# Side chains at an antibody interface with a tail assembly chaperone

Our target was a tail assembly chaperone: MAKFKIQQNPTFKVTVEIPRVGAEPDKVPFEFKYRDRKALAALFLSWQEAFKADEVRFKEMGAELTIVALTEANIEHQVSQVEALVVDWGYDVKLSQESIRALVETSAGAGDAIVKAYQGAFEAARLGN

We started from this antibody Fv: VH: QVQLQESGPGLVKPSETLSLTCTVSGFSISLYRWHWVRQAPGKGLEWLGVIKEDRTTTYNTPFTSRLTISVDTSKNQFSLKLSSVTAADTAVYYCAREIVLRIDHWGQGTLVTVSS VL: EIVLTQSPDFQSVTPKEKVTITCRASQSVQIYLHWYQQKPDQSPKLLIKHATQLISGIPSRFSGSGSGTDFTLTINSLEAEDAATYYCQQSFSPIYTFGQGTKLEIK

None of these binders was ever made or assayed, so every structure and binding effect you will meet is a prediction.

## The light-chain loops and the charges around target Glu31

Let's begin with LC p.Tyr32Phe, in CDR-L1 (LC and HC are the binder's light and heavy chains, each numbered sequentially). The tyrosine lay against target Lys13 and Pro29 and hydrogen-bonded to the backbone of Val14 and Phe30. With this edit in place, the target was predicted to be engaged better, and the mutant became the reference, our best design so far and the base for further edits.

The phenylalanine rested on target Lys13, Val14 and Pro29. Elsewhere, LC Tyr96 gained a hydrogen bond to target Lys13, and HC Arg102 lost its salt bridge to target Asp92. Packing probably mattered more here than the hydroxyl did.

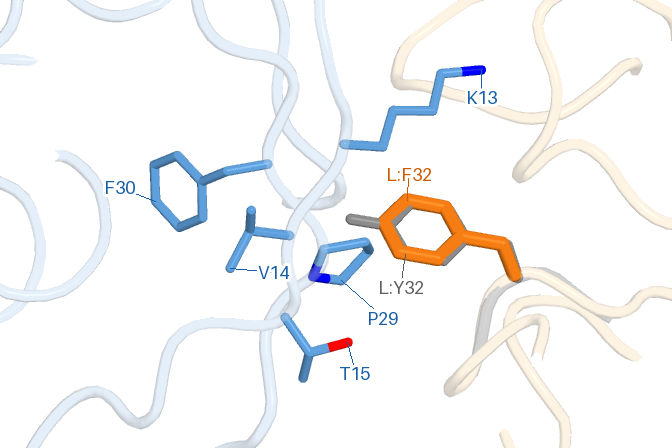
LC p.Tyr32Phe, with the old side chain gray, the new one orange, and target Lys13, Val14, Pro29 and Phe30 blue. Each close-up shows one of several predicted models, with close polar atoms joined by dashes; the text follows the consensus of the predictions, so the two can differ.

Now take HC p.Lys52His, in CDR-H2, where the lysine formed a salt bridge with target Glu31. The bottom line was that predicted binding was essentially unaffected, so the reference stayed. Histidine found no lasting partner, and HC Val100 slipped off target Gly90. That particular bridge seemed dispensable.

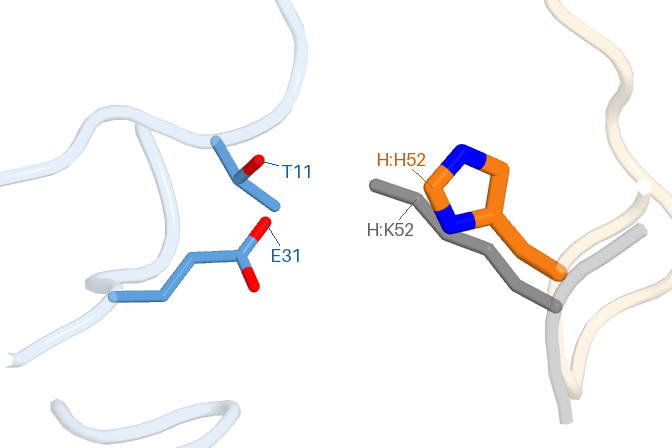
HC p.Lys52His beside target Thr11 and Glu31.

In CDR-L3, LC p.Phe92Asp replaced a ring that leaned on target Lys13. Under this edit, the modelled interface became far weaker, and the mutant was dropped. It could not be placed reliably on the target, so we had no new contacts to read. You might expect an acid to suit a lysine, but much of lysine is hydrocarbon, and the ring may have been needed to cover it.

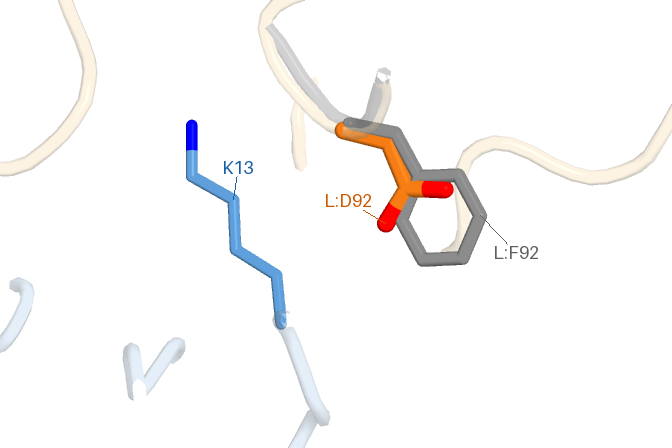
LC p.Phe92Asp laid onto the reference pose, with target Lys13.

HC p.Arg33Tyr, in CDR-H1, changed an arginine that was salt-bridged to target Glu31. With it, the binder appeared in the prediction to hold the target less tightly. Tyrosine still reached the glutamate, but through a hydrogen bond, probably a poor substitute for paired charges. HC Glu53 no longer sat near the like charge of target Asp88, yet that relief did not compensate.

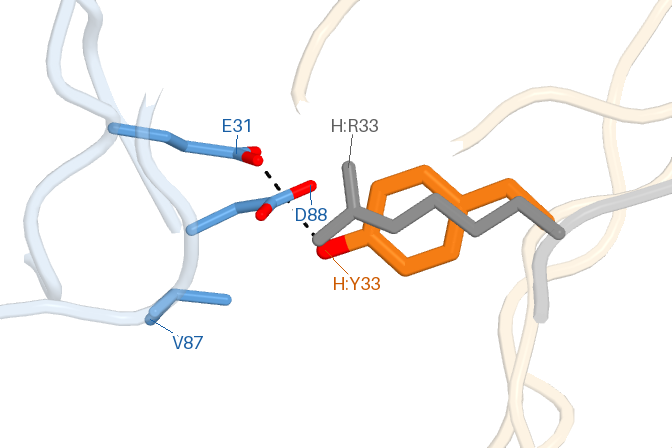
HC p.Arg33Tyr with target Glu31, Val87 and Asp88.

What about LC p.Ser91Arg? This CDR-L3 serine used its backbone to hydrogen-bond to target Lys13. Given the edit, the binder was expected to bind far worse. The whole pose moved, the arginine settled on nothing, and HC Val100 came away from target Trp89 and Gly90. A long, positive side chain was plausibly unwelcome so near a lysine.

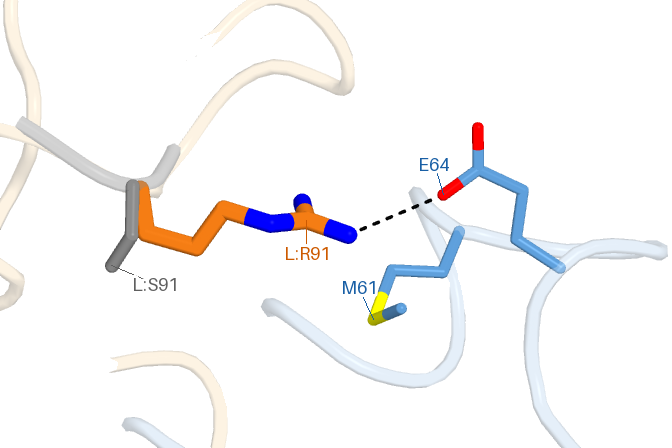
LC p.Ser91Arg with target Met61 and Glu64, the old binder laid onto the new pose.

HC p.Arg33His brought us back to the arginine paired with target Glu31. With histidine in place, the modelled target was engaged worse than by the reference. The new residue only grazed target Asp88, and HC Tyr32 lost its packing against target Lys94. HC Glu53 left target Asp88 and formed a salt bridge with Lys94, while HC Arg102 regained target Asp92. Bridges elsewhere apparently could not replace the one from HC Arg33.

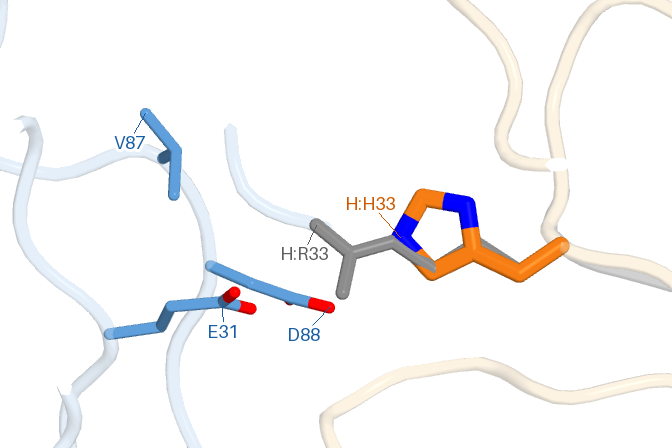
HC p.Arg33His near target Glu31, Val87 and Asp88.

Next came LC p.Phe32Leu, at the ring lying across target Lys13, Val14 and Pro29. Under this edit, the computed interface became much weaker. No dependable binding arrangement emerged, so the reason has to be a guess. Leucine is hydrophobic too, but it lacks the broad, flat face shared by phenylalanine and tyrosine, and this patch may have required that shape.

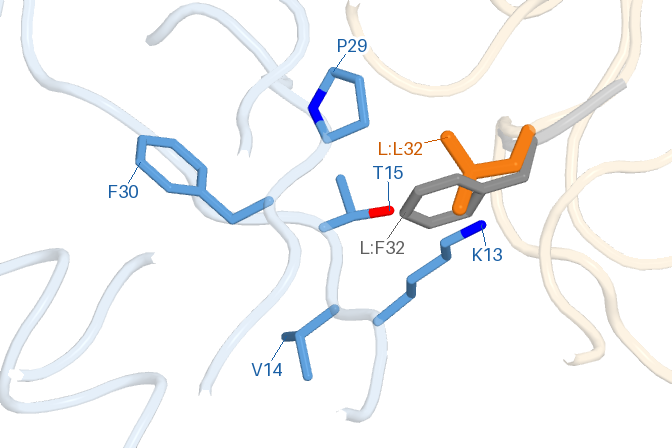
LC p.Phe32Leu superimposed on the reference pose, with target Lys13, Val14 and Pro29.

## Around target Lys94, Lys13 and Thr15

Over in CDR-H1, HC p.Leu31His altered a leucine that, in this reference, only brushed target Lys94. The upshot was no real change in predicted binding, and the edit was not kept. Histidine hydrogen-bonded to that lysine through its backbone, which suggested that the side chain itself mattered little.

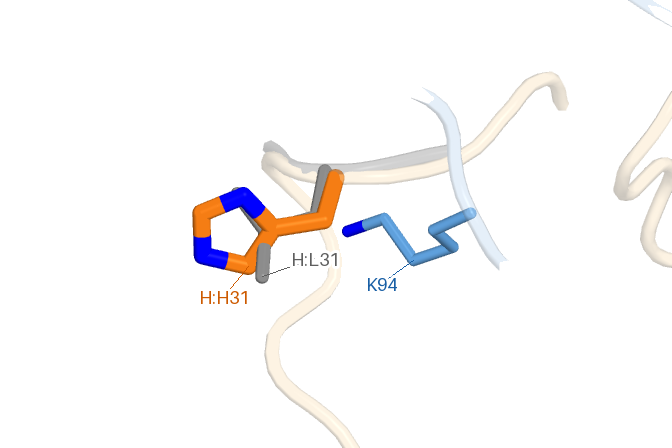
HC p.Leu31His next to target Lys94.

Then consider LC p.Ser91Asp, again at the serine whose backbone bonded to target Lys13. With aspartate, the modelled binder appeared to hold the target more tightly, and this mutant became the reference.

The backbone bond persisted, while LC Tyr96 lost its bond to target Lys13 and HC Val100 lost touch with target Gly90. Those contacts did not explain the gain. A negative charge near the lysine may have helped even without a salt bridge, which would also fit the poor showing of arginine.

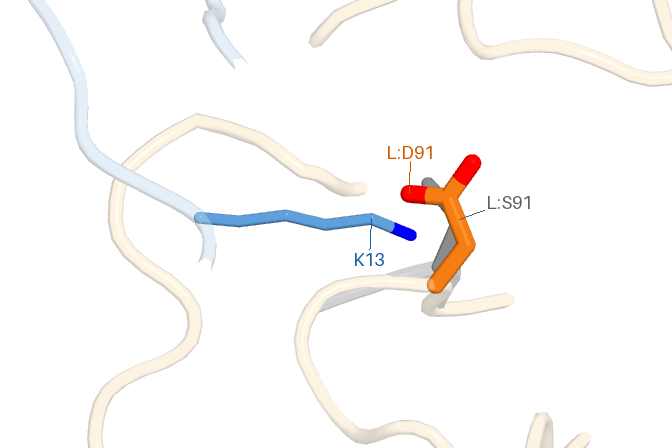
LC p.Ser91Asp alongside target Lys13.

LC p.Ile31Thr, in CDR-L1, replaced an isoleucine nestled against target Thr15, Lys27 and Pro29. Given threonine, the binder was predicted to bind about the same, so isoleucine stayed. The new residue concentrated on target Thr15, touching it and hydrogen-bonding through backbone and side chain, and HC Val100 recovered target Gly90. Polar contacts seemed to offset the lost packing.

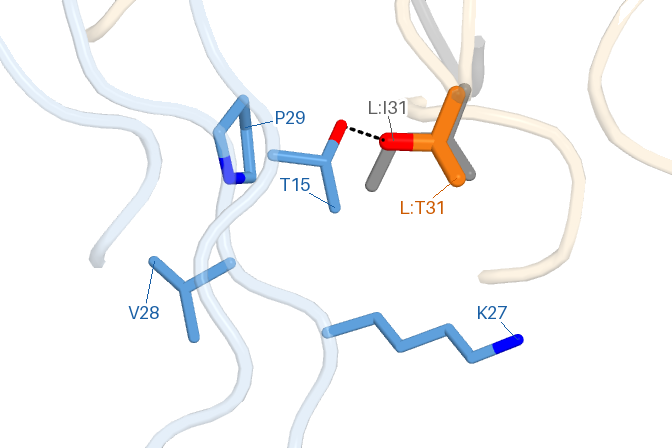
LC p.Ile31Thr with target Thr15, Lys27 and Pro29.

## CDR-H3 and the neighbouring light-chain loops

Let's turn to HC p.Leu101Ile. This CDR-H3 leucine sat among target Pro29, Phe30, Asp88 and Trp89. With its isomer in place, the target was predicted to be engaged about as well as by the reference, which we retained. Isoleucine touched the same residues, and HC Glu53 was no longer close to target Asp88. The site apparently tolerated either branching pattern.

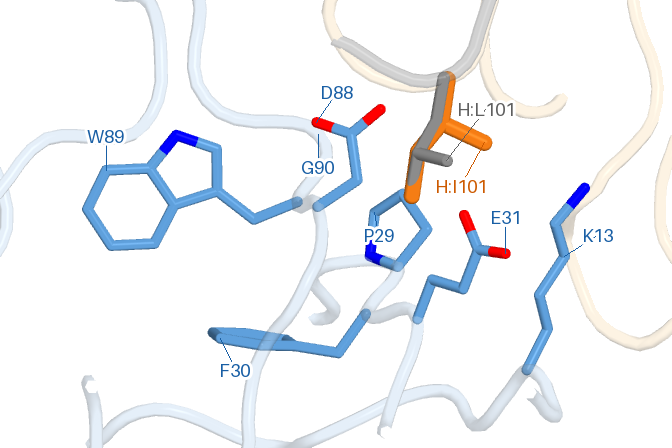
HC p.Leu101Ile among target Pro29, Phe30, Asp88 and Trp89.

Next door, HC p.Val100Asn changed a valine that pressed against target Trp89 and Tyr91. The bottom line here was improved predicted binding, and we had a new reference.

Asparagine still lay against target Tyr91, and it now hydrogen-bonded to the backbone of Tyr91, Asp92 and Val93. Those target residues belonged to a loop, where main-chain groups are often free to take a partner. An amide can both donate and accept hydrogen bonds, so it probably satisfied groups that valine's side chain could not.

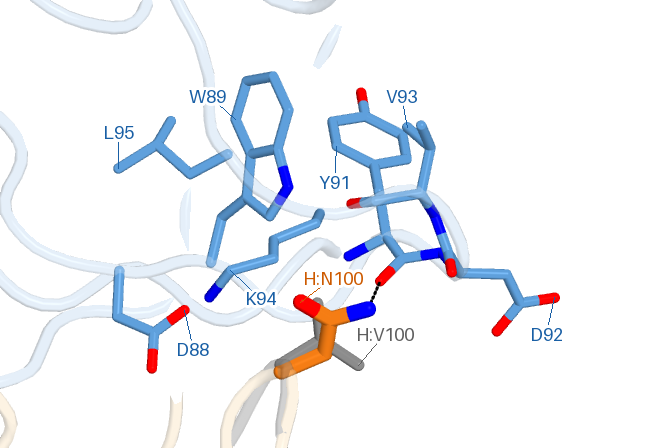
HC p.Val100Asn with target Trp89, Tyr91, Asp92 and Val93.

Back in CDR-L3, LC p.Asp91Trp replaced the aspartate whose backbone held target Lys13. Under this edit, the interface was computed to become weaker. The backbone bond survived, and LC His50 even gained a hydrogen bond to the backbone of target Gly90, so the contacts offered little explanation. Lost negative charge, added bulk or both may have been responsible.

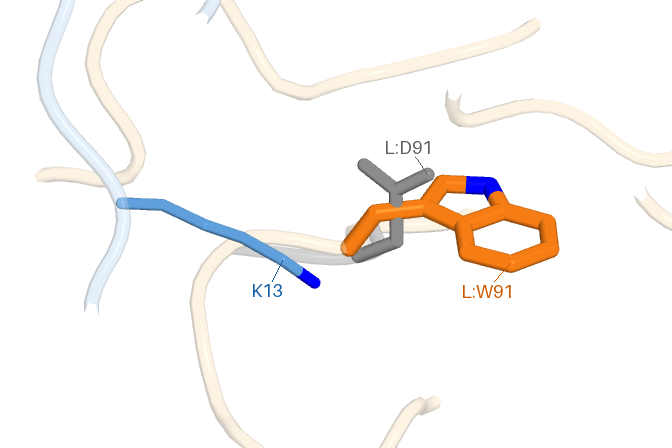
LC p.Asp91Trp beside target Lys13.

In CDR-L2, LC p.His50Tyr exchanged a ring that rested on target Pro29 and Gly90. With tyrosine, the binder appeared to bind less tightly in the model. The new ring touched the same residues, and HC Arg102 gained a bond to the backbone of target Gly90. However, HC Asn100 lost its bond to target Val93, and LC Ile31 came off target Pro29. Perhaps the larger ring unsettled the contacts around it.

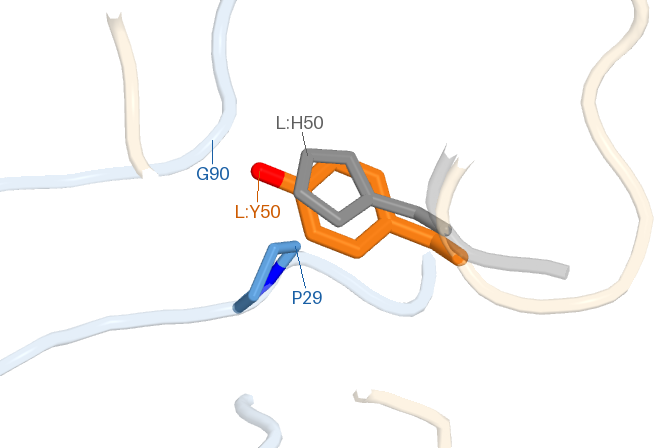
LC p.His50Tyr with target Pro29 and Gly90.

And HC p.Leu101His? Recall that the leucine contacted target Pro29, Phe30, Asp88 and Trp89. Given histidine, the binder was expected to bind worse. The ring kept target Asp88 and Trp89 and reached Glu31, but gave up Pro29 and Phe30. Taken with the isoleucine result, this suggested that an aliphatic side chain spanned these strands better than a polar ring.

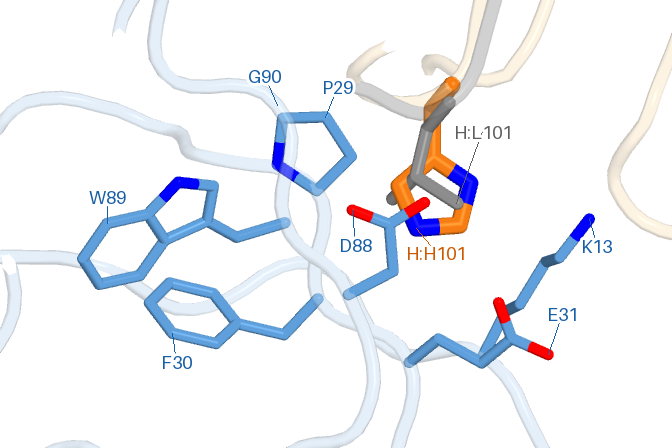
HC p.Leu101His amid target Pro29, Phe30, Glu31, Asp88 and Trp89.

LC p.Pro94Ser, in CDR-L3, replaced a proline that just skimmed target Asn9. With serine in place, predicted engagement roughly matched the reference, and the edit was left behind. Serine made no persistent contact, so this position probably lay too near the rim to matter much.

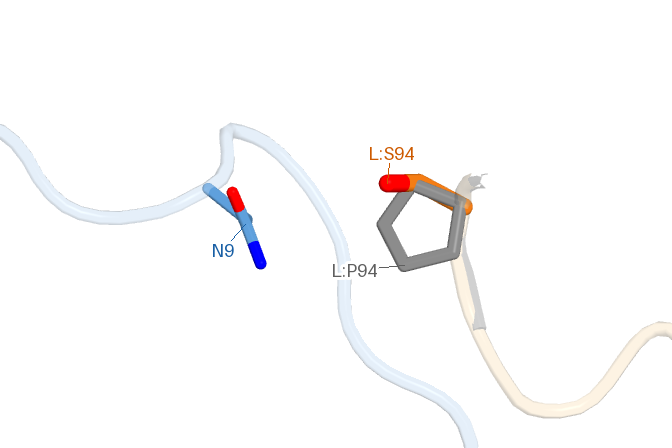
LC p.Pro94Ser near target Asn9.

## The interface as a whole

The best design overall carried LC p.Tyr32Phe/p.Ser91Asp and HC p.Val100Asn, and it was predicted to bind far better than the start.

Here is its sequence: VH: QVQLQESGPGLVKPSETLSLTCTVSGFSISLYRWHWVRQAPGKGLEWLGVIKEDRTTTYNTPFTSRLTISVDTSKNQFSLKLSSVTAADTAVYYCAREINLRIDHWGQGTLVTVSS VL: EIVLTQSPDFQSVTPKEKVTITCRASQSVQIFLHWYQQKPDQSPKLLIKHATQLISGIPSRFSGSGSGTDFTLTINSLEAEDAATYYCQQDFSPIYTFGQGTKLEIK

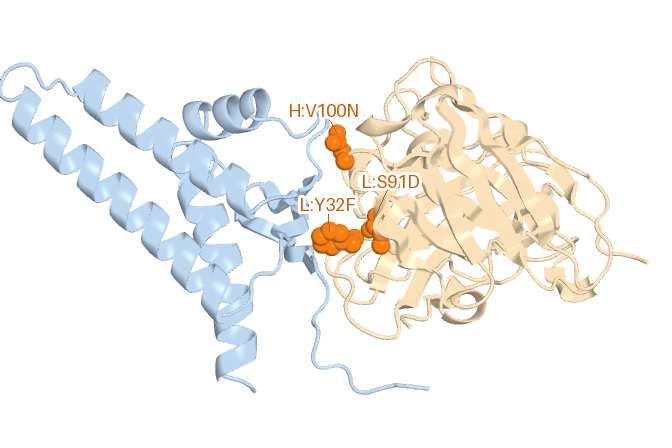
The whole final complex, with the target pale blue, the binder pale orange and the side chains that differ from the start as orange spheres.

So what did this target want? Around its Lys13 and Pro29, the predictions favored aromatic packing, with phenylalanine at LC positions 32 and 92, and a small acidic residue at LC 91. At target Glu31, they favored arginine at HC 33, whereas the salt bridge from HC Lys52 could be spared. In CDR-H3, adjacent positions called for different chemistry: asparagine at HC 100 for the backbone of the target's loop, and leucine or isoleucine at HC 101 for its strands. HC 31, LC 31 and LC 94 each tolerated the substitution tried.

The edits to avoid most, by these predictions, were leucine at LC 32, aspartate at LC 92 and arginine at LC 91. The predictions also went against tryptophan at LC 91, tyrosine in place of LC His50, histidine at HC 101, and tyrosine or histidine at HC 33. Notice that aspartate was favored at LC 91 and strongly disfavored one residue along, beside the same target lysine. Before you add a complementary charge, ask what packing you would give up for it.